Side-chain replacements in a minibinder against a Pirellulaceae DNA ligase

The target was an ATP-dependent DNA ligase from Pirellulaceae, possibly a single domain of the enzyme. Its binding site combined a short helical stretch with neighbouring loops and strand residues, and the binder was a helical miniprotein of 68 residues.

Target sequence: MSLRFTIALHRIGPGLDRDTSAGVPITDHLDWFFETTLDQANSLKTFASSIEDFESSAIATTQLVDHRVAYLDYDGDVSGNRGSVQRLVTGTYQLVASSANRFAIGPIAIEKAVASDSQLDQEPDAHQIRETLLRLLKQHETIELTF

Starting binder sequence: MSLLERRFGERQFYAAALVIAAANRSRNRSVLELFSREERQEALRIVIDRPFSDEEYRAALREARRRQ

Co-folded model of the target and the binder:
Amino acid sequence: MSLRFTIALHRIGPGLDRDTSAGVPITDHLDWFFETTLDQANSLKTFASSIEDFESSAIATTQLVDHRVAYLDYDGDVSGNRGSVQRLVTGTYQLVASSANRFAIGPIAIEKAVASDSQLDQEPDAHQIRETLLRLLKQHETIELTF
Amino acid sequence: MSLLERRFGERQFYAAALVIAAANRSRNRSVLELFSREERQEALRIVIDRPFSDEEYRAALREARRRQ
Repeated sequence: MSLRFTIALHRIGPGLDRDTSAGVPITDHLDWFFETTLDQANSLKTFASSIEDFESSAIATTQLVDHRVAYLDYDGDVSGNRGSVQRLVTGTYQLVASSANRFAIGPIAIEKAVASDSQLDQEPDAHQIRETLLRLLKQHETIELTF
Repeated sequence: MSLLERRFGERQFYAAALVIAAANRSRNRSVLELFSREERQEALRIVIDRPFSDEEYRAALREARRRQ
């Protein structure tokens, strides 16, 4: 039974609220969204990672609150001047293990038309991050998000 | 005024957006093909911007599935 996932680049705009610096990271990062079987408005298990450091199949993340299911398919601005999200990778996954501090997935199937070519052409760094993620996901049978 | 608001009116456009979002989750091509690419993108933005209840979402899921 295959569940959907999306990895999106979350860009924090240059004027994003600097007054929220109290322990909340306000830098560009990746959001990892995982569909669950719950028929709930906020049912995507969600993790934030850096845009770098993909040498290993274990990836350090912070678990975020469950997100609205629309994020699986959404590219664009997010309200409240929170920046924008751009999907880099989407596909399906199998859950291997889930615990209080680990979320392990594999095997995955990646959809080819995950990001608009016009957005990638405008953002060479986004293209590079996507290529790095694709190599990571293809190299390993299991990817483990630690949090 | 949004595309969905023009098409469905002020009282119904949000419910339409929820049905489109539910159809995206279920990969219901029959429902999605009733809408333009721009309308589908707008629906996702509307759904991301405004909270809705689990009951509203489940109703939209049922409606999307009913339409095949």

On the target, Val69, Ala70, Tyr71 and Tyr74 offered a largely nonpolar surface, flanked by Arg68 and Asp73. Nearby lay a polar loop around Asp39, along with Glu35 and Arg4. Every structure and binding effect described here was computed, and none was measured. Each variant was compared with the parent sequence, meaning the best design up to that point.

1. The first variant combined I48V, Y57K and R65L. Binder Ile48 had rested against target Ala70, Tyr71 and Tyr74, Tyr57 had covered Val69 and the Asp39 loop, and Arg65 had no lasting contact. Predicted binding was greatly reduced, and the starting sequence remained the parent. No reliable complex emerged. Trimming one nonpolar contact while putting a charge in place of another probably did the damage, although the three effects could not be separated.

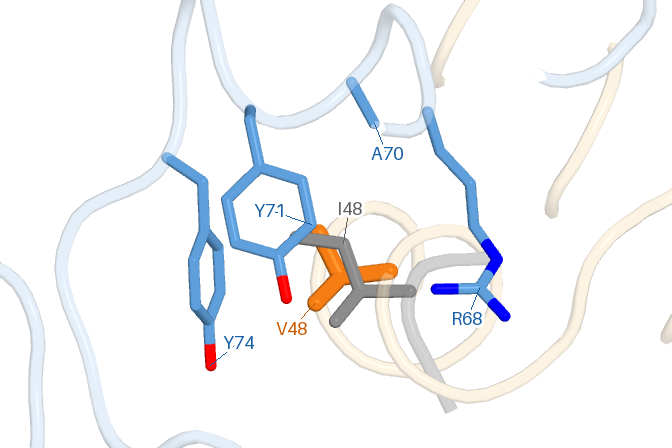
The I48V replacement near target Arg68, Ala70, Tyr71 and Tyr74, with the old side chain in gray, the new one in orange and target residues in blue. These views use one predicted model apiece and draw its polar contacts as dashes; the description keeps to bonds found in a majority of the models.

2. N24F replaced a binder asparagine in helix 2 that lay against target Asp73. It was predicted to strengthen binding and entered the parent sequence. Phe24 met the same aspartate and found no new partner. Its broad ring may have covered that edge of the site more fully, and phenylalanine also generally suits a helix better than asparagine does.

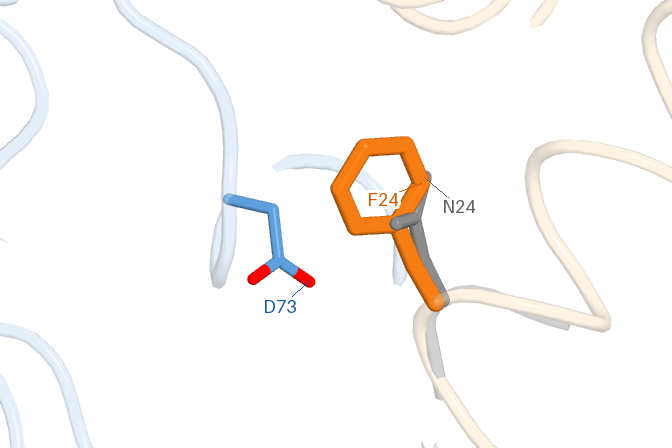
The N24F replacement beside target Asp73.

3. R50A, F52N and Y57K came together. Binder Arg50 had grazed target Arg68, Phe52 had leaned on Ala41 and Arg68, and Tyr57 had covered Val69 and the Asp39 loop. The set was predicted to be very harmful and was dropped. The binder shifted: Ala50 and Asn52 hydrogen-bonded to Arg68, but Lys57 held no steady contact, and binder Asp54 let go of target Gln40 and Ala41. The new polar bonds apparently could not make up for the lost aromatic packing.

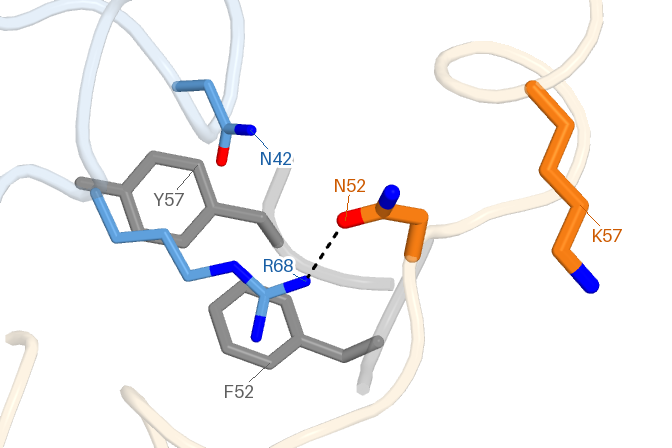
Y57K and F52N near target Asn42 and Arg68, with the old binder laid onto the new pose.

4. R50H changed only binder Arg50, at the end of helix 4, which had slight contact with target Arg68. Predicted binding was reduced, so the arginine stayed. His50 touched Arg68 just as lightly, while the salt bridge to target Asp39 passed from binder Arg25 to Arg58. These contacts did not clearly explain the loss.

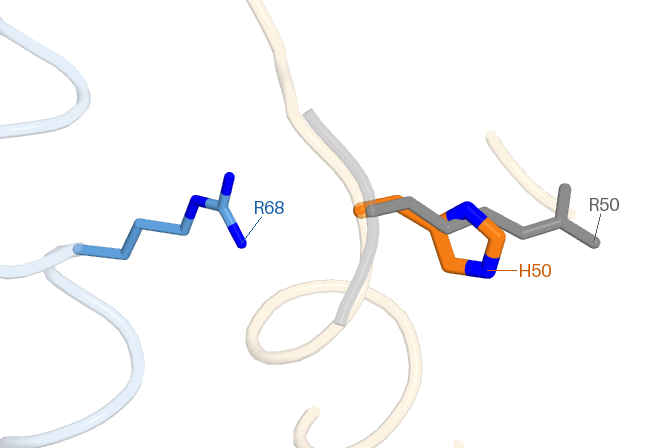
The R50H replacement beside target Arg68.

5. The next variant carried F13K, N28S and P51G. Of the old binder residues, only Pro51 reached the target, brushing Arg68. Predicted binding was improved, and all three replacements were carried forward. None made a new contact; in fact, binder Arg27 lost its salt bridge to target Glu111, and Phe52 left Arg68. The benefit may have come from the binder's own fold or loop geometry, but no single replacement could be credited.

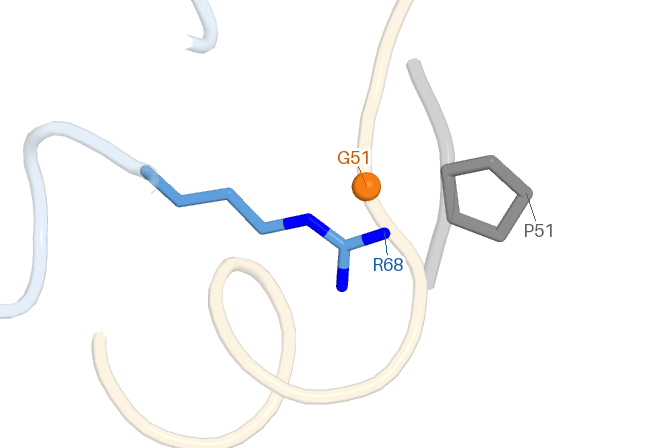
The P51G replacement beside target Arg68.

6. R25E reversed a charge in helix 2. Binder Arg25 had formed salt bridges with target Glu35 and Asp39 and hydrogen bonds to the backbone of Thr36 and Leu38. The replacement was predicted to weaken binding severely and was not kept. Glu25 touched Val69 but sat near the like charge of Glu35, and binder Ile48 lost its backbone bond to target Arg68. This acidic patch seemed to call for a positive hydrogen-bond donor.

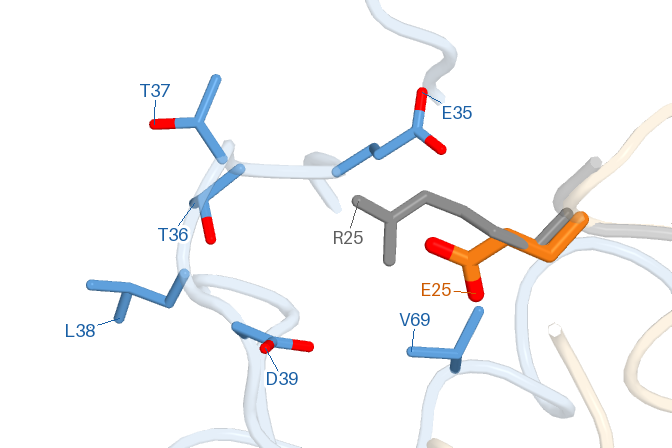
The R25E replacement among target Glu35, Thr36, Thr37, Leu38, Asp39 and Val69.

7. With D49L, a nonpolar side chain replaced binder Asp49, which had hydrogen-bonded to target Ser79 and made a backbone bond with Arg68. The change was predicted to be harmful, and the parent stood. Leu49 settled against Val78 with neither bond, and binder Gln41 lost its hold on target Tyr74 and Asp75. New salt bridges elsewhere did not compensate, suggesting that a small polar residue suited this rim better.

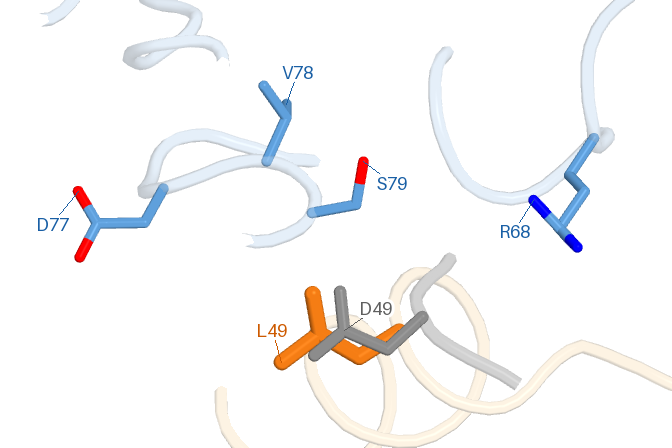
The D49L replacement near target Arg68, Asp77, Val78 and Ser79.

8. V47A shortened a binder side chain in helix 4 that had pressed against target Ala70. Predicted binding was improved, and this variant became the parent. Ala47 only skimmed Arg68 and Ala70. Meanwhile, binder Arg25 moved from target Glu35 and Thr36 to Val69 and the Gln40 backbone, and Arg27 gained a bond to the Ser2 backbone. Valine branches close to the main chain and fits helices poorly, so its removal may have let the helix sit more comfortably.

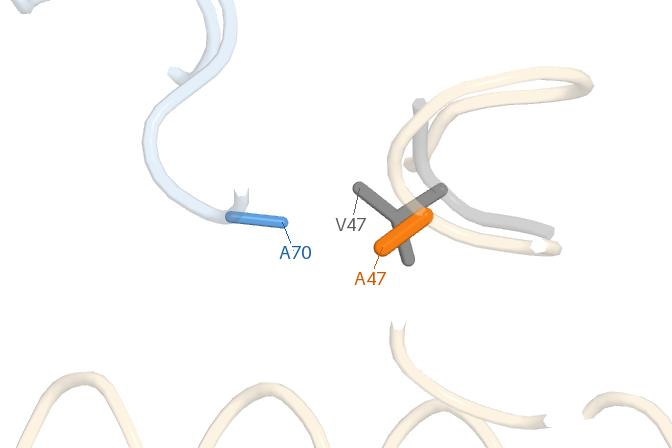
The V47A replacement beside target Ala70.

9. F24L, D54T and R58E were tested together. Binder Phe24 had lain against target Asp73, Asp54 had touched Gln40 and bonded to the Ala41 backbone, and Arg58 had paired with Asp39. Predicted binding was sharply reduced, and none of the three was retained. Leu24 and Thr54 made only faint contact, and Glu58 made none that lasted. A loosened grip on the Asp39 loop was a plausible cause, though the lost ring may also have mattered.

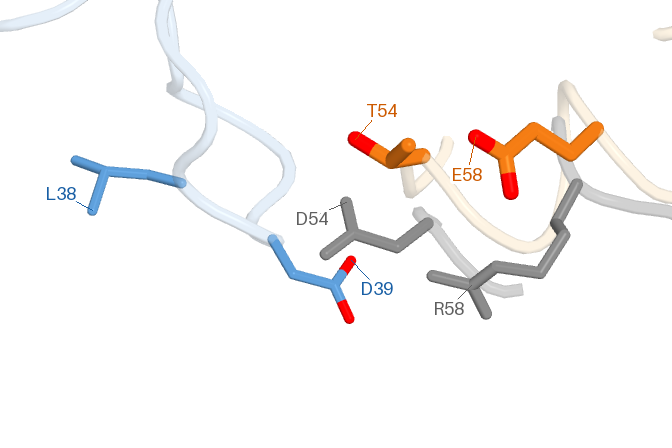
D54T and R58E near target Leu38 and Asp39, with the old binder laid onto the new pose.

10. This variant combined R27A, R37K and R45E. Binder Arg27 had paired with target Glu35, bonded to the Ser2 backbone and lain along Arg4. Arg45 had rested on target Tyr74, while Arg37 had no regular partner. The combination was predicted to be highly harmful and was discarded. The binder could no longer be placed with confidence, perhaps because two arginines that touched the target had gone at once.

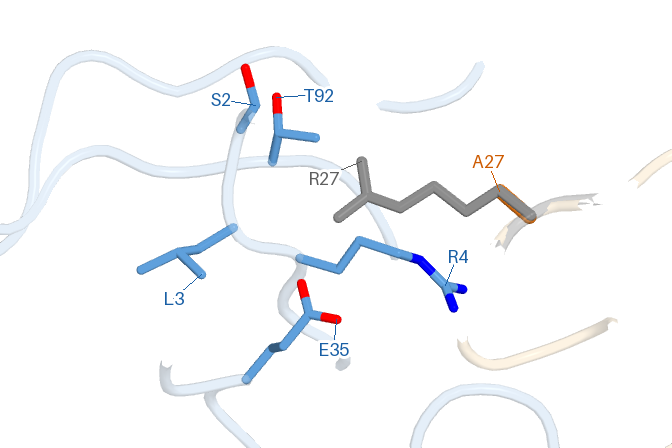
R27A near target Ser2, Leu3, Arg4, Glu35 and Thr92, with the variant laid onto the earlier design's pose.

11. R27K kept the positive charge of binder Arg27, the loop residue touching target Ser2, Arg4 and Glu35. It was predicted to weaken binding, so the parent was retained. Lys27 still lay against Arg4 but made neither the salt bridge nor the backbone bond. Charge alone appeared insufficient, probably because arginine's longer, forked end can donate hydrogen bonds in more directions.

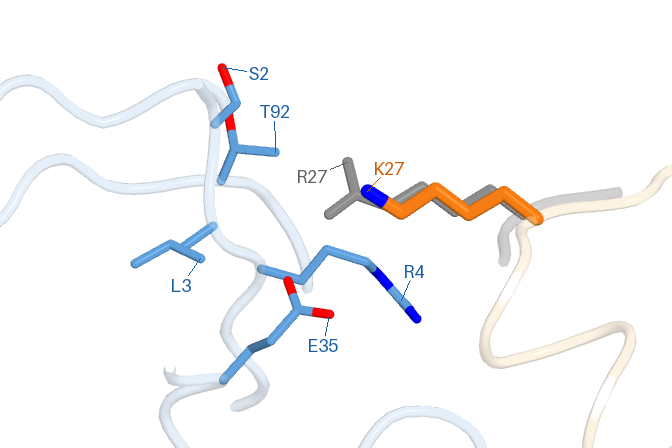
The R27K replacement near target Ser2, Leu3, Arg4, Glu35 and Thr92.

12. D54E lengthened binder Asp54, in helix 5, which had touched target Gln40 and bonded to the Ala41 backbone. Predicted binding was reduced, and aspartate was kept. Glu54 still touched Gln40 but missed the backbone bond, and binder Arg25 lost its own bond to Gln40. The extra methylene probably carried the carboxylate beyond its partner.

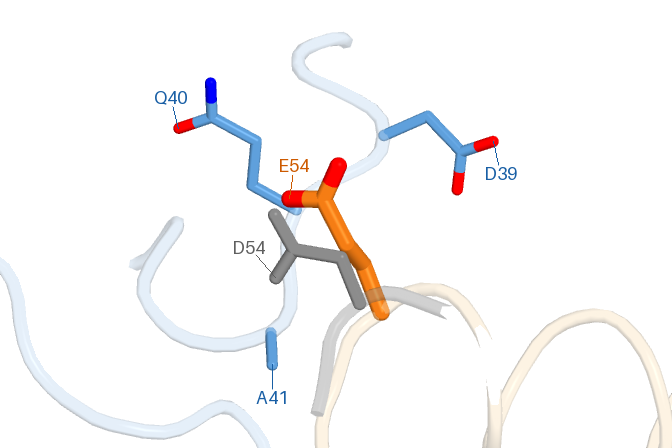
The D54E replacement near target Asp39, Gln40 and Ala41.

13. A47L enlarged binder Ala47, which had only light contact with target Arg68 and Ala70. Predicted binding was essentially unchanged, and alanine stayed in the parent. Leu47 touched the same residues just as lightly, while binder Arg25 swung back toward target Glu35, Thr36 and Asp39. Size therefore seemed not to be the issue here. Leucine and alanine both favor helices, which fitted the idea that valine's branching had been the drawback.

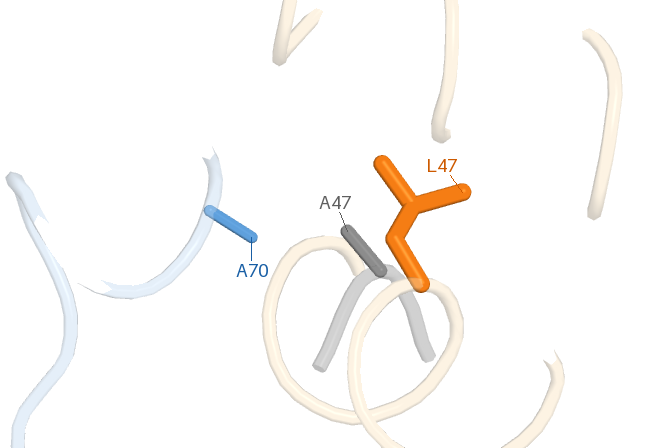
The A47L replacement beside target Ala70.

14. I48Y put an aromatic ring in place of binder Ile48, which had nestled among target Ala70, Tyr71 and Tyr74 and made a backbone bond with Arg68. The prediction was a large weakening of binding, and isoleucine remained. Tyr48 kept the bond and both tyrosine contacts, but left Ala70 and reached toward Val78. The long, flat ring probably fitted this hollow less well than a compact aliphatic group.

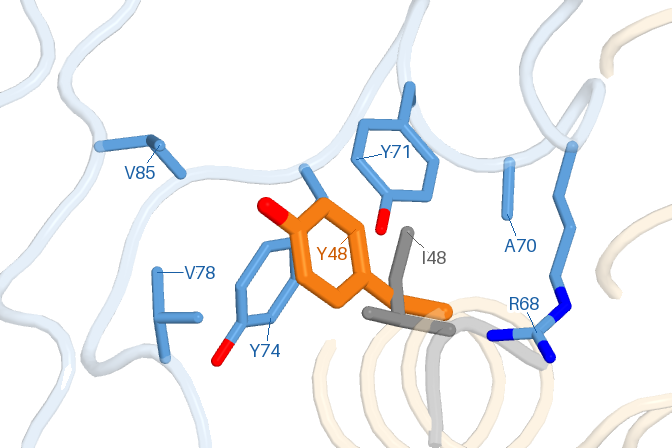
The I48Y replacement among target Arg68, Ala70, Tyr71, Tyr74, Val78 and Val85.

15. R27Y replaced binder Arg27, with its links to target Ser2, Arg4 and Glu35, by an uncharged ring. It was predicted to be very harmful and was set aside. Like lysine, tyrosine kept only the contact with Arg4. Its larger penalty may have reflected the loss of positive charge near Glu35 on top of the missing hydrogen bonds.

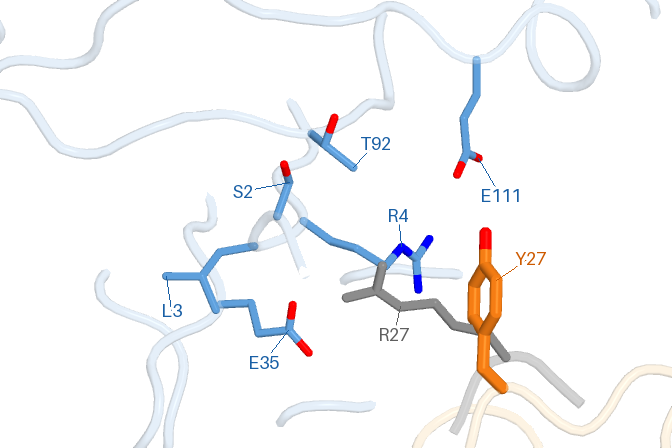
The R27Y replacement near target Ser2, Leu3, Arg4, Glu35, Thr92 and Glu111.

16. R37V altered binder Arg37, a helix 4 residue without a steady partner on the target. The replacement was predicted to be harmless but brought no clear gain, so the parent stood. Val37 also stayed out of the interface. This tolerance suggested that the loss in variant 10 had come mainly from position 27, position 45 or both.

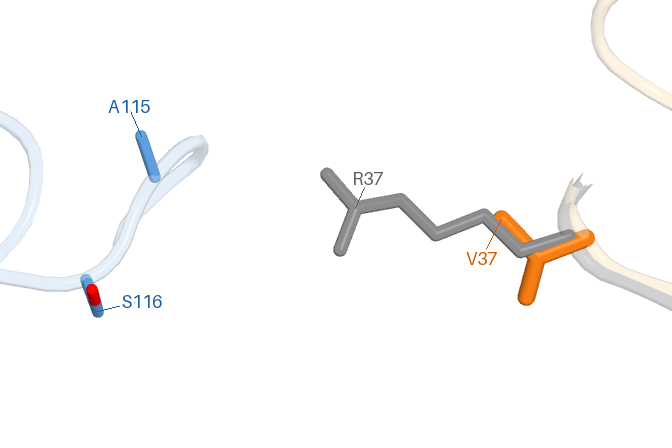
The R37V replacement, shown with target Ala115 and Ser116.

17. A47P, D49Y and R58L were combined. Binder Ala47 had skimmed target Arg68 and Ala70, Asp49 had made a backbone bond with Arg68, and Arg58 had paired with Asp39. Predicted binding was greatly reduced, and the parent was kept. The modelling gave no dependable arrangement of the two proteins. Proline could have distorted helix 4, and leucine could not form the salt bridge, but the individual effects remained unresolved.

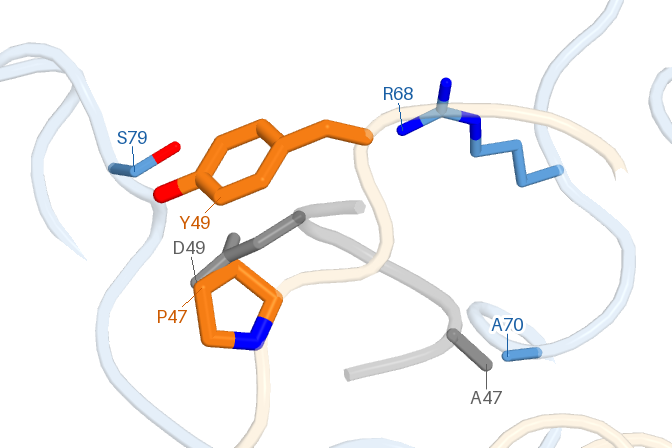
D49Y and A47P near target Arg68, Ala70 and Ser79, with the variant laid onto the earlier design's pose.

The best design overall was variant 8, which carried F13K, N24F, N28S, V47A and P51G. Its predicted binding was greatly improved over the start, and its interface was modelled with confidence.

Final binder sequence: MSLLERRFGERQKYAAALVIAAAFRSRSRSVLELFSREERQEALRIAIDRGFSDEEYRAALREARRRQ

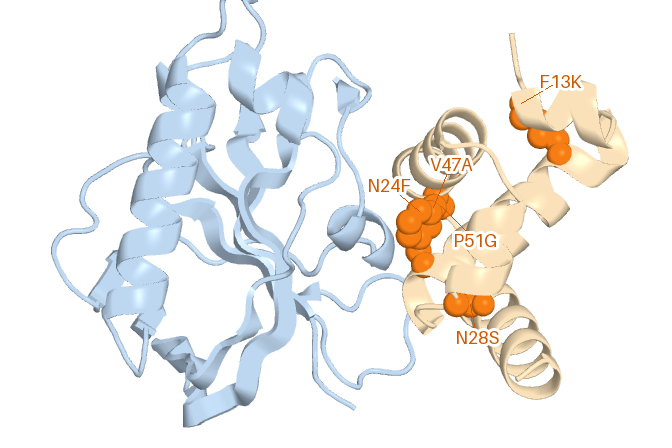
The whole final complex, with the target in pale blue, the binder in pale orange and side chains that differ from the start as orange spheres.

Taken together, the predictions favored a nonpolar centre with closely fitted polar contacts around it. Binder Leu44 and Ile48 covered the target surface around Ala70 and Tyr74, with isoleucine much preferred to tyrosine at 48. Binder Gln41 and Arg45 also lay against Tyr74, while Phe24 covered Asp73 and Tyr57 covered Ala41 and Val69. Position 47 did best with a helix-friendly residue, alanine or leucine.

Around that centre, the predictions favored arginine at binder positions 25 and 27, facing the target's acidic patch and exposed backbone, and a short aspartate at 54 for the Ala41 backbone. Asp49 and Arg50 were worth keeping beside target Arg68. Arg58 paired with target Asp39, although it and Tyr57 were only ever replaced in combinations. The changes to avoid were a negative charge at 25, a ring at 27 or 48, leucine at 49, histidine at 50, and even the conservative swaps to lysine at 27 and glutamate at 54.